An arginine, long and positively charged, stands at one edge of a binding site otherwise made largely of alanine, valine and leucine, with a glutamate and a few other polar residues around them. The site belongs to a LuxR family transcriptional regulator from Caulobacteraceae. Every structure and change in binding here is computed, and none has been checked by measurement.

Target sequence: MNANLLTPRQRESLSLARSGKTSQQIGCALGISPRTVDQYIGDACKRLGARNRAQAVAEAVLRGEI

Starting binder, an 84-residue minibinder: MSEKISKEELLEVVSDLISEAEKQGKDPEVFKKLFRKFYKLVREYMPDKLSQFKKLVESLPPEEAVDVVMIILKRLAEKAEAES

Here is the predicted structure of the unmutated complex.
Amino acid sequence: MNANLLTPRQRESLSLARSGKTSQQIGCALGISPRTVDQYIGDACKRLGARNRAQAVAEAVLRGEI
Amino acid sequence: MSEKISKEELLEVVSDLISEAEKQGKDPEVFKKLFRKFYKLVREYMPDKLSQFKKLVESLPPEEAVDVVMIILKRLAEKAEAES
């Protein structure tokens, strides 16, 4: 259950954000638009209780999601 | 080898770091002290995550890095309290 807090795409997006990639670079890697990446990260923020993507990455690492 | 601090001391250190970071906006000296102490605590209490958190923090502007550090420090404090 803990590893299922995020969807696969949300998890993938945060893992790439952890590496320092921009939304454009993440979109290129995943074959999706940067706007869609921003949506995945925004949704992940809501699920993690994070206020921005850097906080979401940290929280996801702490919870074992990424 | 006597690097481990007590749970009570850990909670005090974390509380002081959080309070100082909240008060001091963009003071570069405060950022340096915060990050140095943060890395030391992560190395001692979450060594398996040190590389990931260091990489994350170093990839951010200092003000954003402080927010990330604050989240991680709060989790350390929660873990220490849960052990009591």
């Amino acid at each position: 259950m803990n590893a299922n807090l995020l969807t696969p795409r949300q998890r993938e997006s945060l893992s790439l954000a952890r590496s320092g990639k921009t939304s454009q670079q993440i979109g290129c890697a995943l074959g999706i638009s940067p706007r869609t990446v921003d949506q995945y990260i925004g949704d992940a923020c809501k699920r993690l209780g994070a206020r921005n993507r850097a906080q979401a990455v940290a929280e996801a690492v702490l919870r074992g999601e990424i | 080898m006597s690097e481990k601090i007590s749970k009570e001391e850990l909670l005090e250190v974390v509380s002081d770091l959080i309070s100082e970071a909240e008060k001091q906006g963009k003071d570069p000296e405060v950022f340096k002290k915060l990050f140095r102490k943060f890395y030391k605590l992560v190395r001692e209490y979450m060594p398996d995550k040190l590389s990931q958190f260091k990489k994350l923090v170093e990839s951010l502007p200092p003000e954003e890095a402080v927010d990330v550090v604050m989240i991680i420090l709060k989790r350390l404090a929660e873990k220490a309290e849960a052990e009591s």

The binder meets the target mainly through helices 3 and 4. Each step mutates the baseline, the best binder so far, and is judged against it.

Would L56->V tighten or loosen the grip on the target?

Prediction: Loosen it. In helix 3, L56 rests against target A58, and with valine the complex cannot be modelled with confidence. The shorter, branched side chain may fall short of that small alanine.

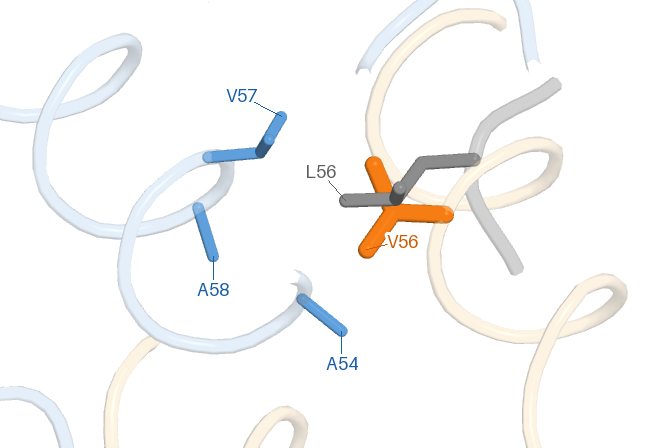
L56->V near target A54, V57 and A58, with the old side chain gray, the new one orange and target residues blue. Each close-up shows one of several predicted models, with close polar atoms joined by dashes; the text follows the consensus of the predictions, so the two can differ.

Would E3->P with I71->Y make the binder better?

Prediction: Probably, yes, and by a lot. Position 3, in a loop, makes no lasting target contact either way. In helix 4, I71 touches only target Q55, whereas tyrosine also covers A58 and E59 and hydrogen-bonds to E59. Binder K49 gains a hydrogen bond to the target's V61 backbone and contact with L62, and binder Q52 reaches V61. The contacts point to the tyrosine, though this step cannot separate the mutations. Both enter the baseline.

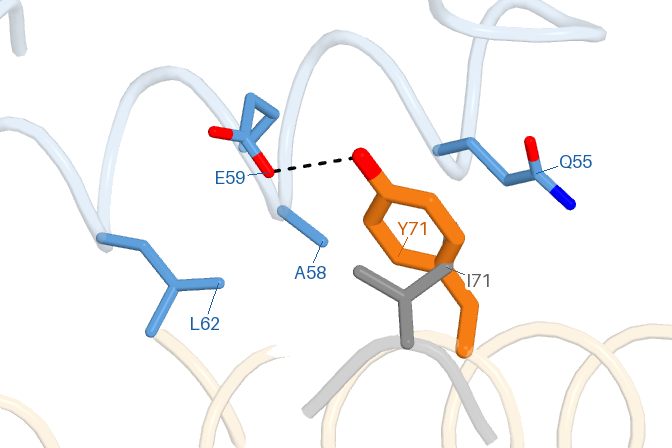
I71->Y near target Q55, A58, E59 and L62.

What happens to binding in the Y71->E variant?

Prediction: It likely goes down. Glutamate keeps contact with target Q55 but loses A58 and E59, hydrogen bond included. It lacks the ring's broad surface, and target E59 may repel its charge.

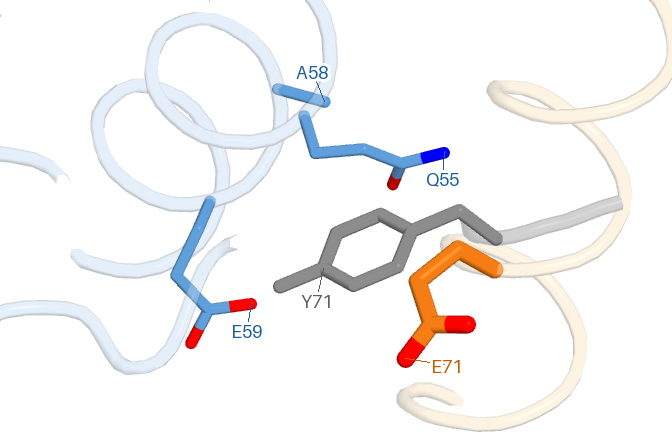
Y71->E near target Q55, A58 and E59.

Can you tell me, please, whether binding gets worse or better with Y71->N?

Prediction: Worse, most likely. Asparagine forms a hydrogen bond to target Q55 but gives up A58 and E59. Since a neutral residue also falls short, lost reach seems to matter apart from charge.

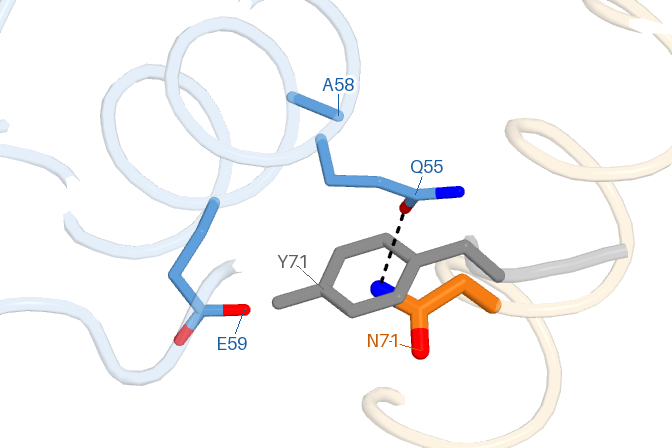
Y71->N near target Q55, A58 and E59.

Would S59->N strengthen or weaken the binder's hold?

Prediction: Strengthen it. At the far end of helix 3, serine only grazes target R18, S19 and G20. Asparagine settles against S19 and G20, its extra length apparently closing a gap at this polar rim. N59 joins the baseline.

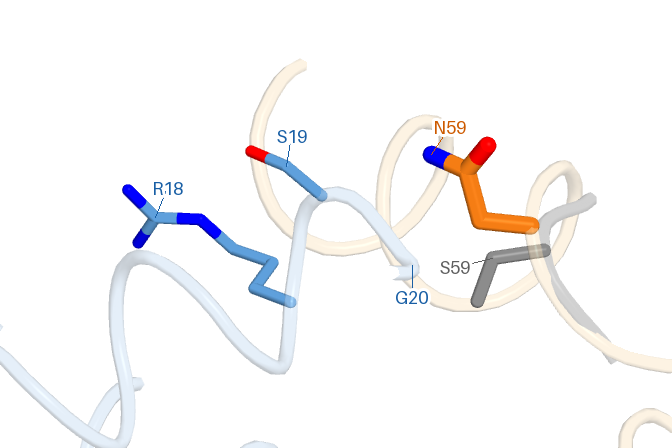
S59->N near target R18, S19 and G20.

Would K55->S with V68->D improve the binder?

Prediction: Probably not; it looks much worse. K55, in helix 3, lies against target R18 and S19, while V68, in helix 4, covers target A54. The variant yields no reliable model of the complex. Burying aspartate against alanine is a plausible cost, but the serine may contribute.

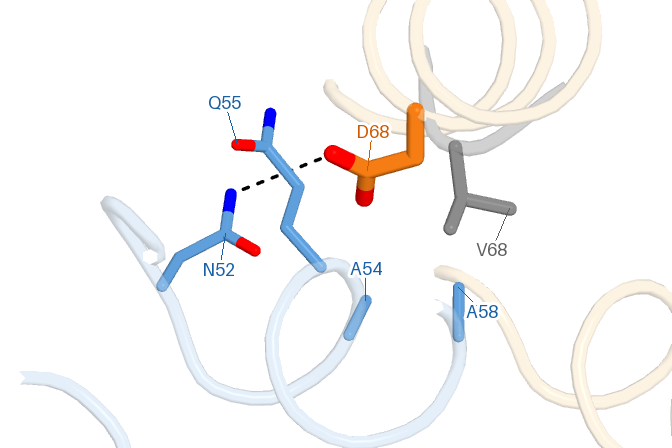
V68->D near target N52, A54, Q55 and A58.

What happens to binding with K55->P and R75->Q?

Prediction: It likely drops sharply. Proline hardly reaches target R18 and may distort helix 3. In helix 4, R75 forms a salt bridge with target E59 and leans on L62; glutamine keeps only L62. New hydrogen bonds to the target's R18 and S19 backbone do not appear to compensate, and either mutation could be responsible.

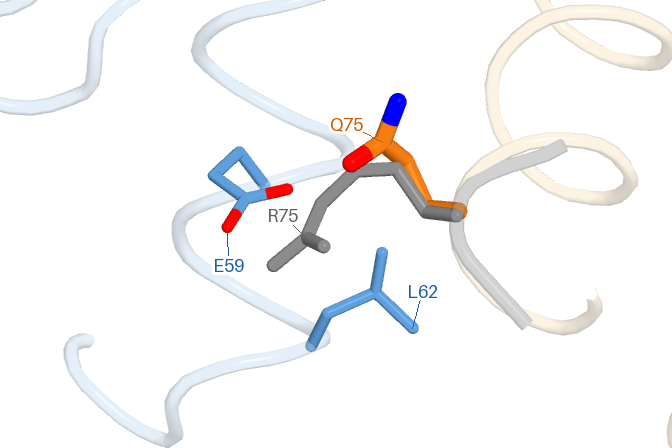
R75->Q near target E59 and L62.

Does binding get worse or better with R75->W?

Prediction: Worse, most likely. Tryptophan still touches target L62 but loses E59, and binder K49 loses its hydrogen bond to target V61. The salt bridge seems worth having, even though it puts arginine near the target's positive R63.

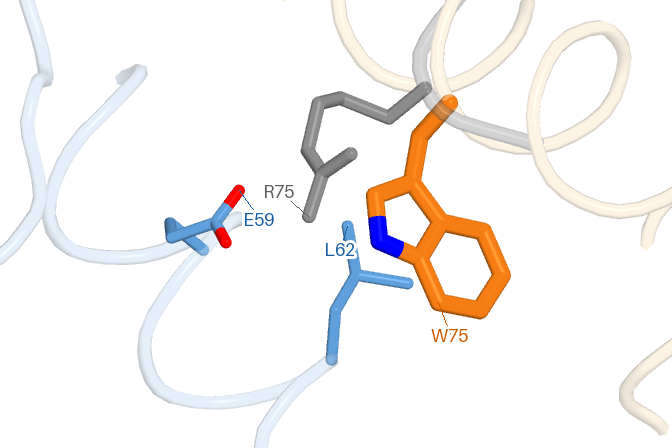
R75->W near target E59 and L62.

Would I72->K tighten or loosen the grip?

Prediction: Loosen it greatly. I72, in helix 4, sits against target A58, and lysine leaves the binder without a dependable placement. Its charge would probably be buried in the nonpolar middle of the interface.

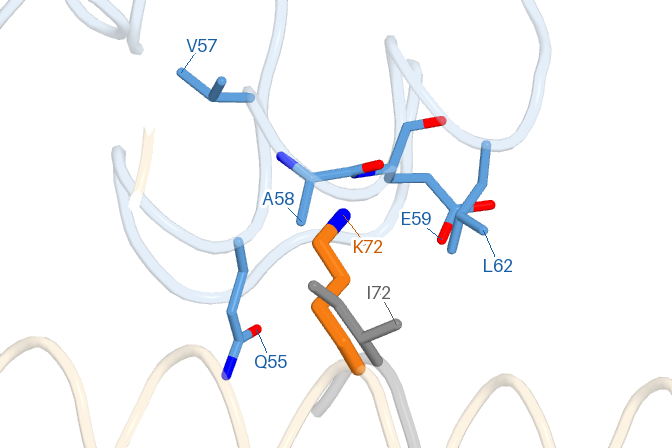
I72->K, laid onto the earlier design's pose, near target Q55, V57, A58, E59 and L62.

Would Q52->E with R75->G make the binder better?

Prediction: Probably not; it looks far worse. Q52, in helix 3, hydrogen-bonds to target R18 and touches V61, but the variant has no trustworthy bound structure. Glycine removes the side chain that pairs with target E59 and may weaken helix 4, so the result says little about glutamate at 52 alone.

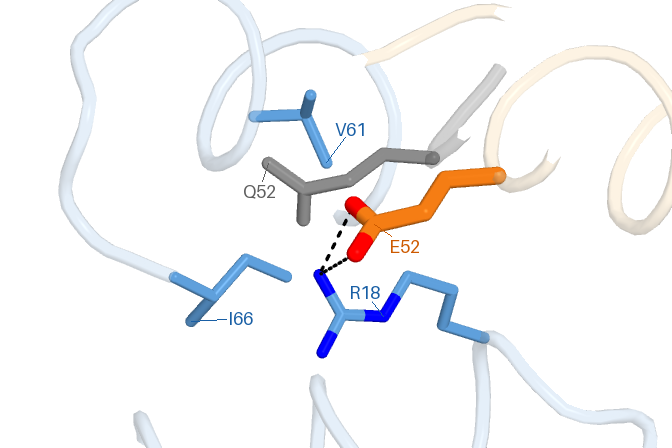
Q52->E near target R18, V61 and I66.

What happens to binding in the F53->M, V68->G variant?

Prediction: It likely falls a long way. In helix 3, methionine keeps phenylalanine's contacts with target V61 and L62. Glycine only skims target A54 and A58, where valine covered A54, and binder D67 gains a hydrogen bond to target N52. The lost valine is the likelier cause, though it is not tested alone.

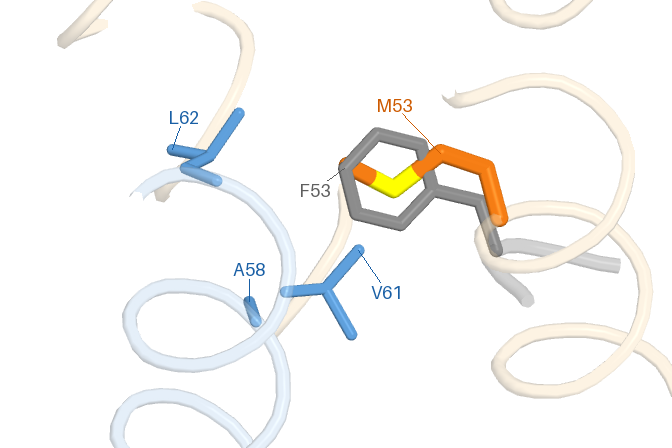
F53->M near target A58, V61 and L62.

Can you tell me whether M46->F with L76->I makes binding worse or better?

Prediction: Worse, most likely. Loop position 46 touches target L62 with either side chain, while position 76, in helix 4, loses its faint contact with L62. Binder N59 gains a hydrogen bond to the target's S19 backbone. These small shifts do not explain the decline.

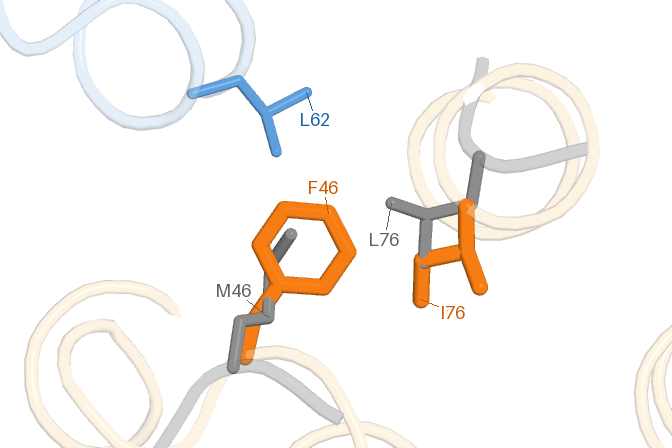
M46->F and L76->I near target L62.

Would Q52->N tighten or loosen the hold on the target?

Prediction: Neither, likely. The shorter amide keeps the hydrogen bond to target R18 and the contacts with R18 and V61, so either length seems to serve. The baseline keeps Q52.

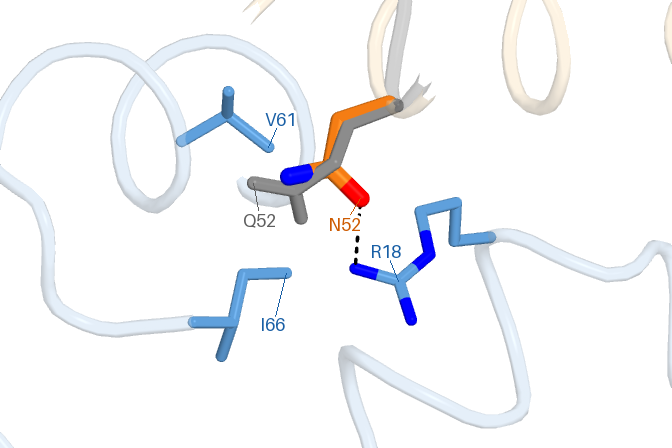
Q52->N near target R18, V61 and I66.

Would Y71->V give a better binder?

Prediction: Probably not; it looks much worse. Valine reaches only target Q55. Binder K49 and Q52 also lose the contacts they gained when tyrosine arrived, although P3 remains. This suggests that the tyrosine helps seat helix 3 as well as its own helix.

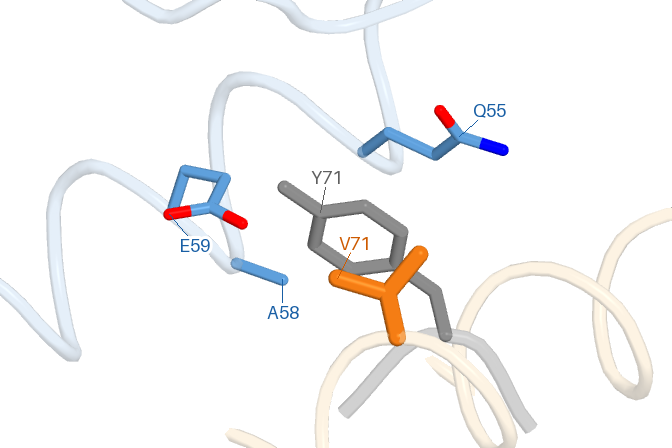
Y71->V near target Q55, A58 and E59.

What happens to binding in the K55->E variant?

Prediction: It likely goes up. Lysine holds a positive charge beside the target's positive R18. Glutamate keeps the contacts with R18 and S19 and forms a salt bridge with R18, presumably turning repulsion into attraction. E55 joins the baseline.

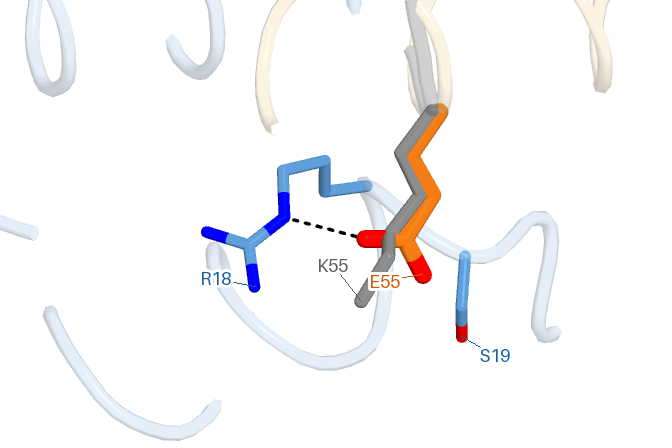
K55->E near target R18 and S19.

Is binding worse or better with N59->H and L76->T?

Prediction: Most likely neither. Histidine stays against target S19 and G20 and adds a hydrogen bond to the S19 backbone. Threonine, like leucine, just brushes target L62, and binder K49 loses its hydrogen bond to target V61. Gains and losses may cancel, and neither mutation is kept.

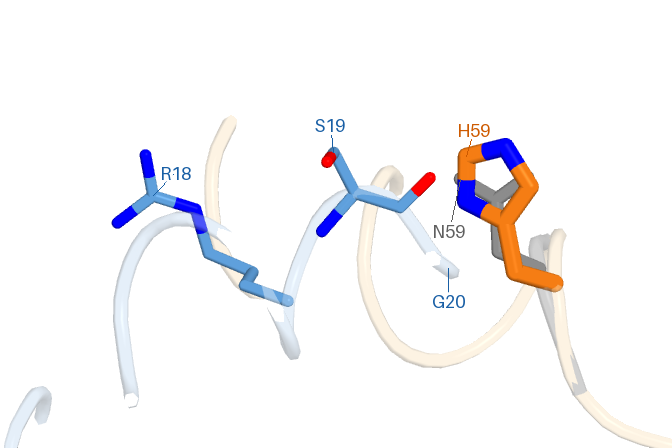
N59->H near target R18, S19 and G20.

Would K79->M tighten or loosen the grip?

Prediction: Neither, likely. In helix 4, K79 has no persistent target contact, and methionine only grazes target L62. Binder L56 picks up contact with target R18, but position 79 seems too peripheral to matter much. The baseline keeps K79.

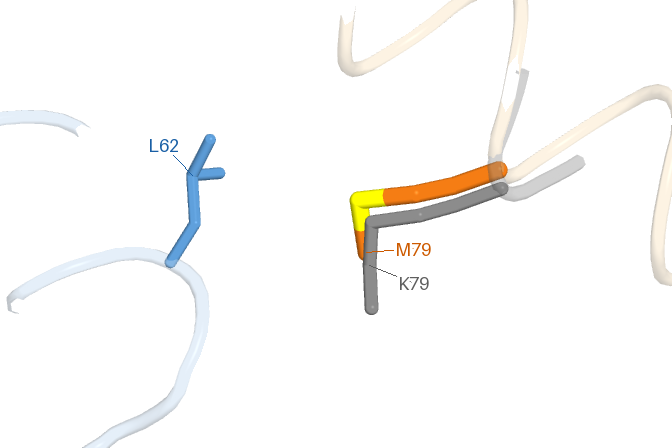
K79->M near target L62.

The best design carries E3->P, K55->E, S59->N and I71->Y. It is predicted to bind far better than the starting binder, and its interface is modelled with confidence.

Final sequence: MSPKISKEELLEVVSDLISEAEKQGKDPEVFKKLFRKFYKLVREYMPDKLSQFKELVENLPPEEAVDVVMYILKRLAEKAEAES

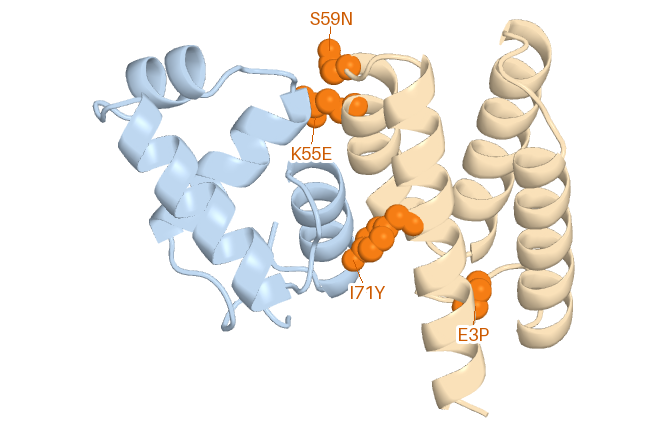
The final complex, with the target pale blue, the binder pale orange and side chains that differ from the start as orange spheres.

For this target, the predictions favor a nonpolar center with matched charges at its edges. Binder L56, V68 and I72 cover target A54, V57 and A58, while M46, K49 and F53 gather around target V61 and L62. Position 71 does best with tyrosine, which spans target Q55, A58 and E59 and hydrogen-bonds to E59. Arginine at 75 pairs with that same glutamate. Target R18 is best met by glutamate at 55 and an amide at 52, and asparagine at 59 fits against target S19 and G20.

The predictions argue against a smaller residue at 71, valine at 56, lysine at 72 or 55, and loss of the salt bridge at 75. Aspartate or glycine at 68 and proline at 55 also look unfavorable, though each is tested only alongside another mutation.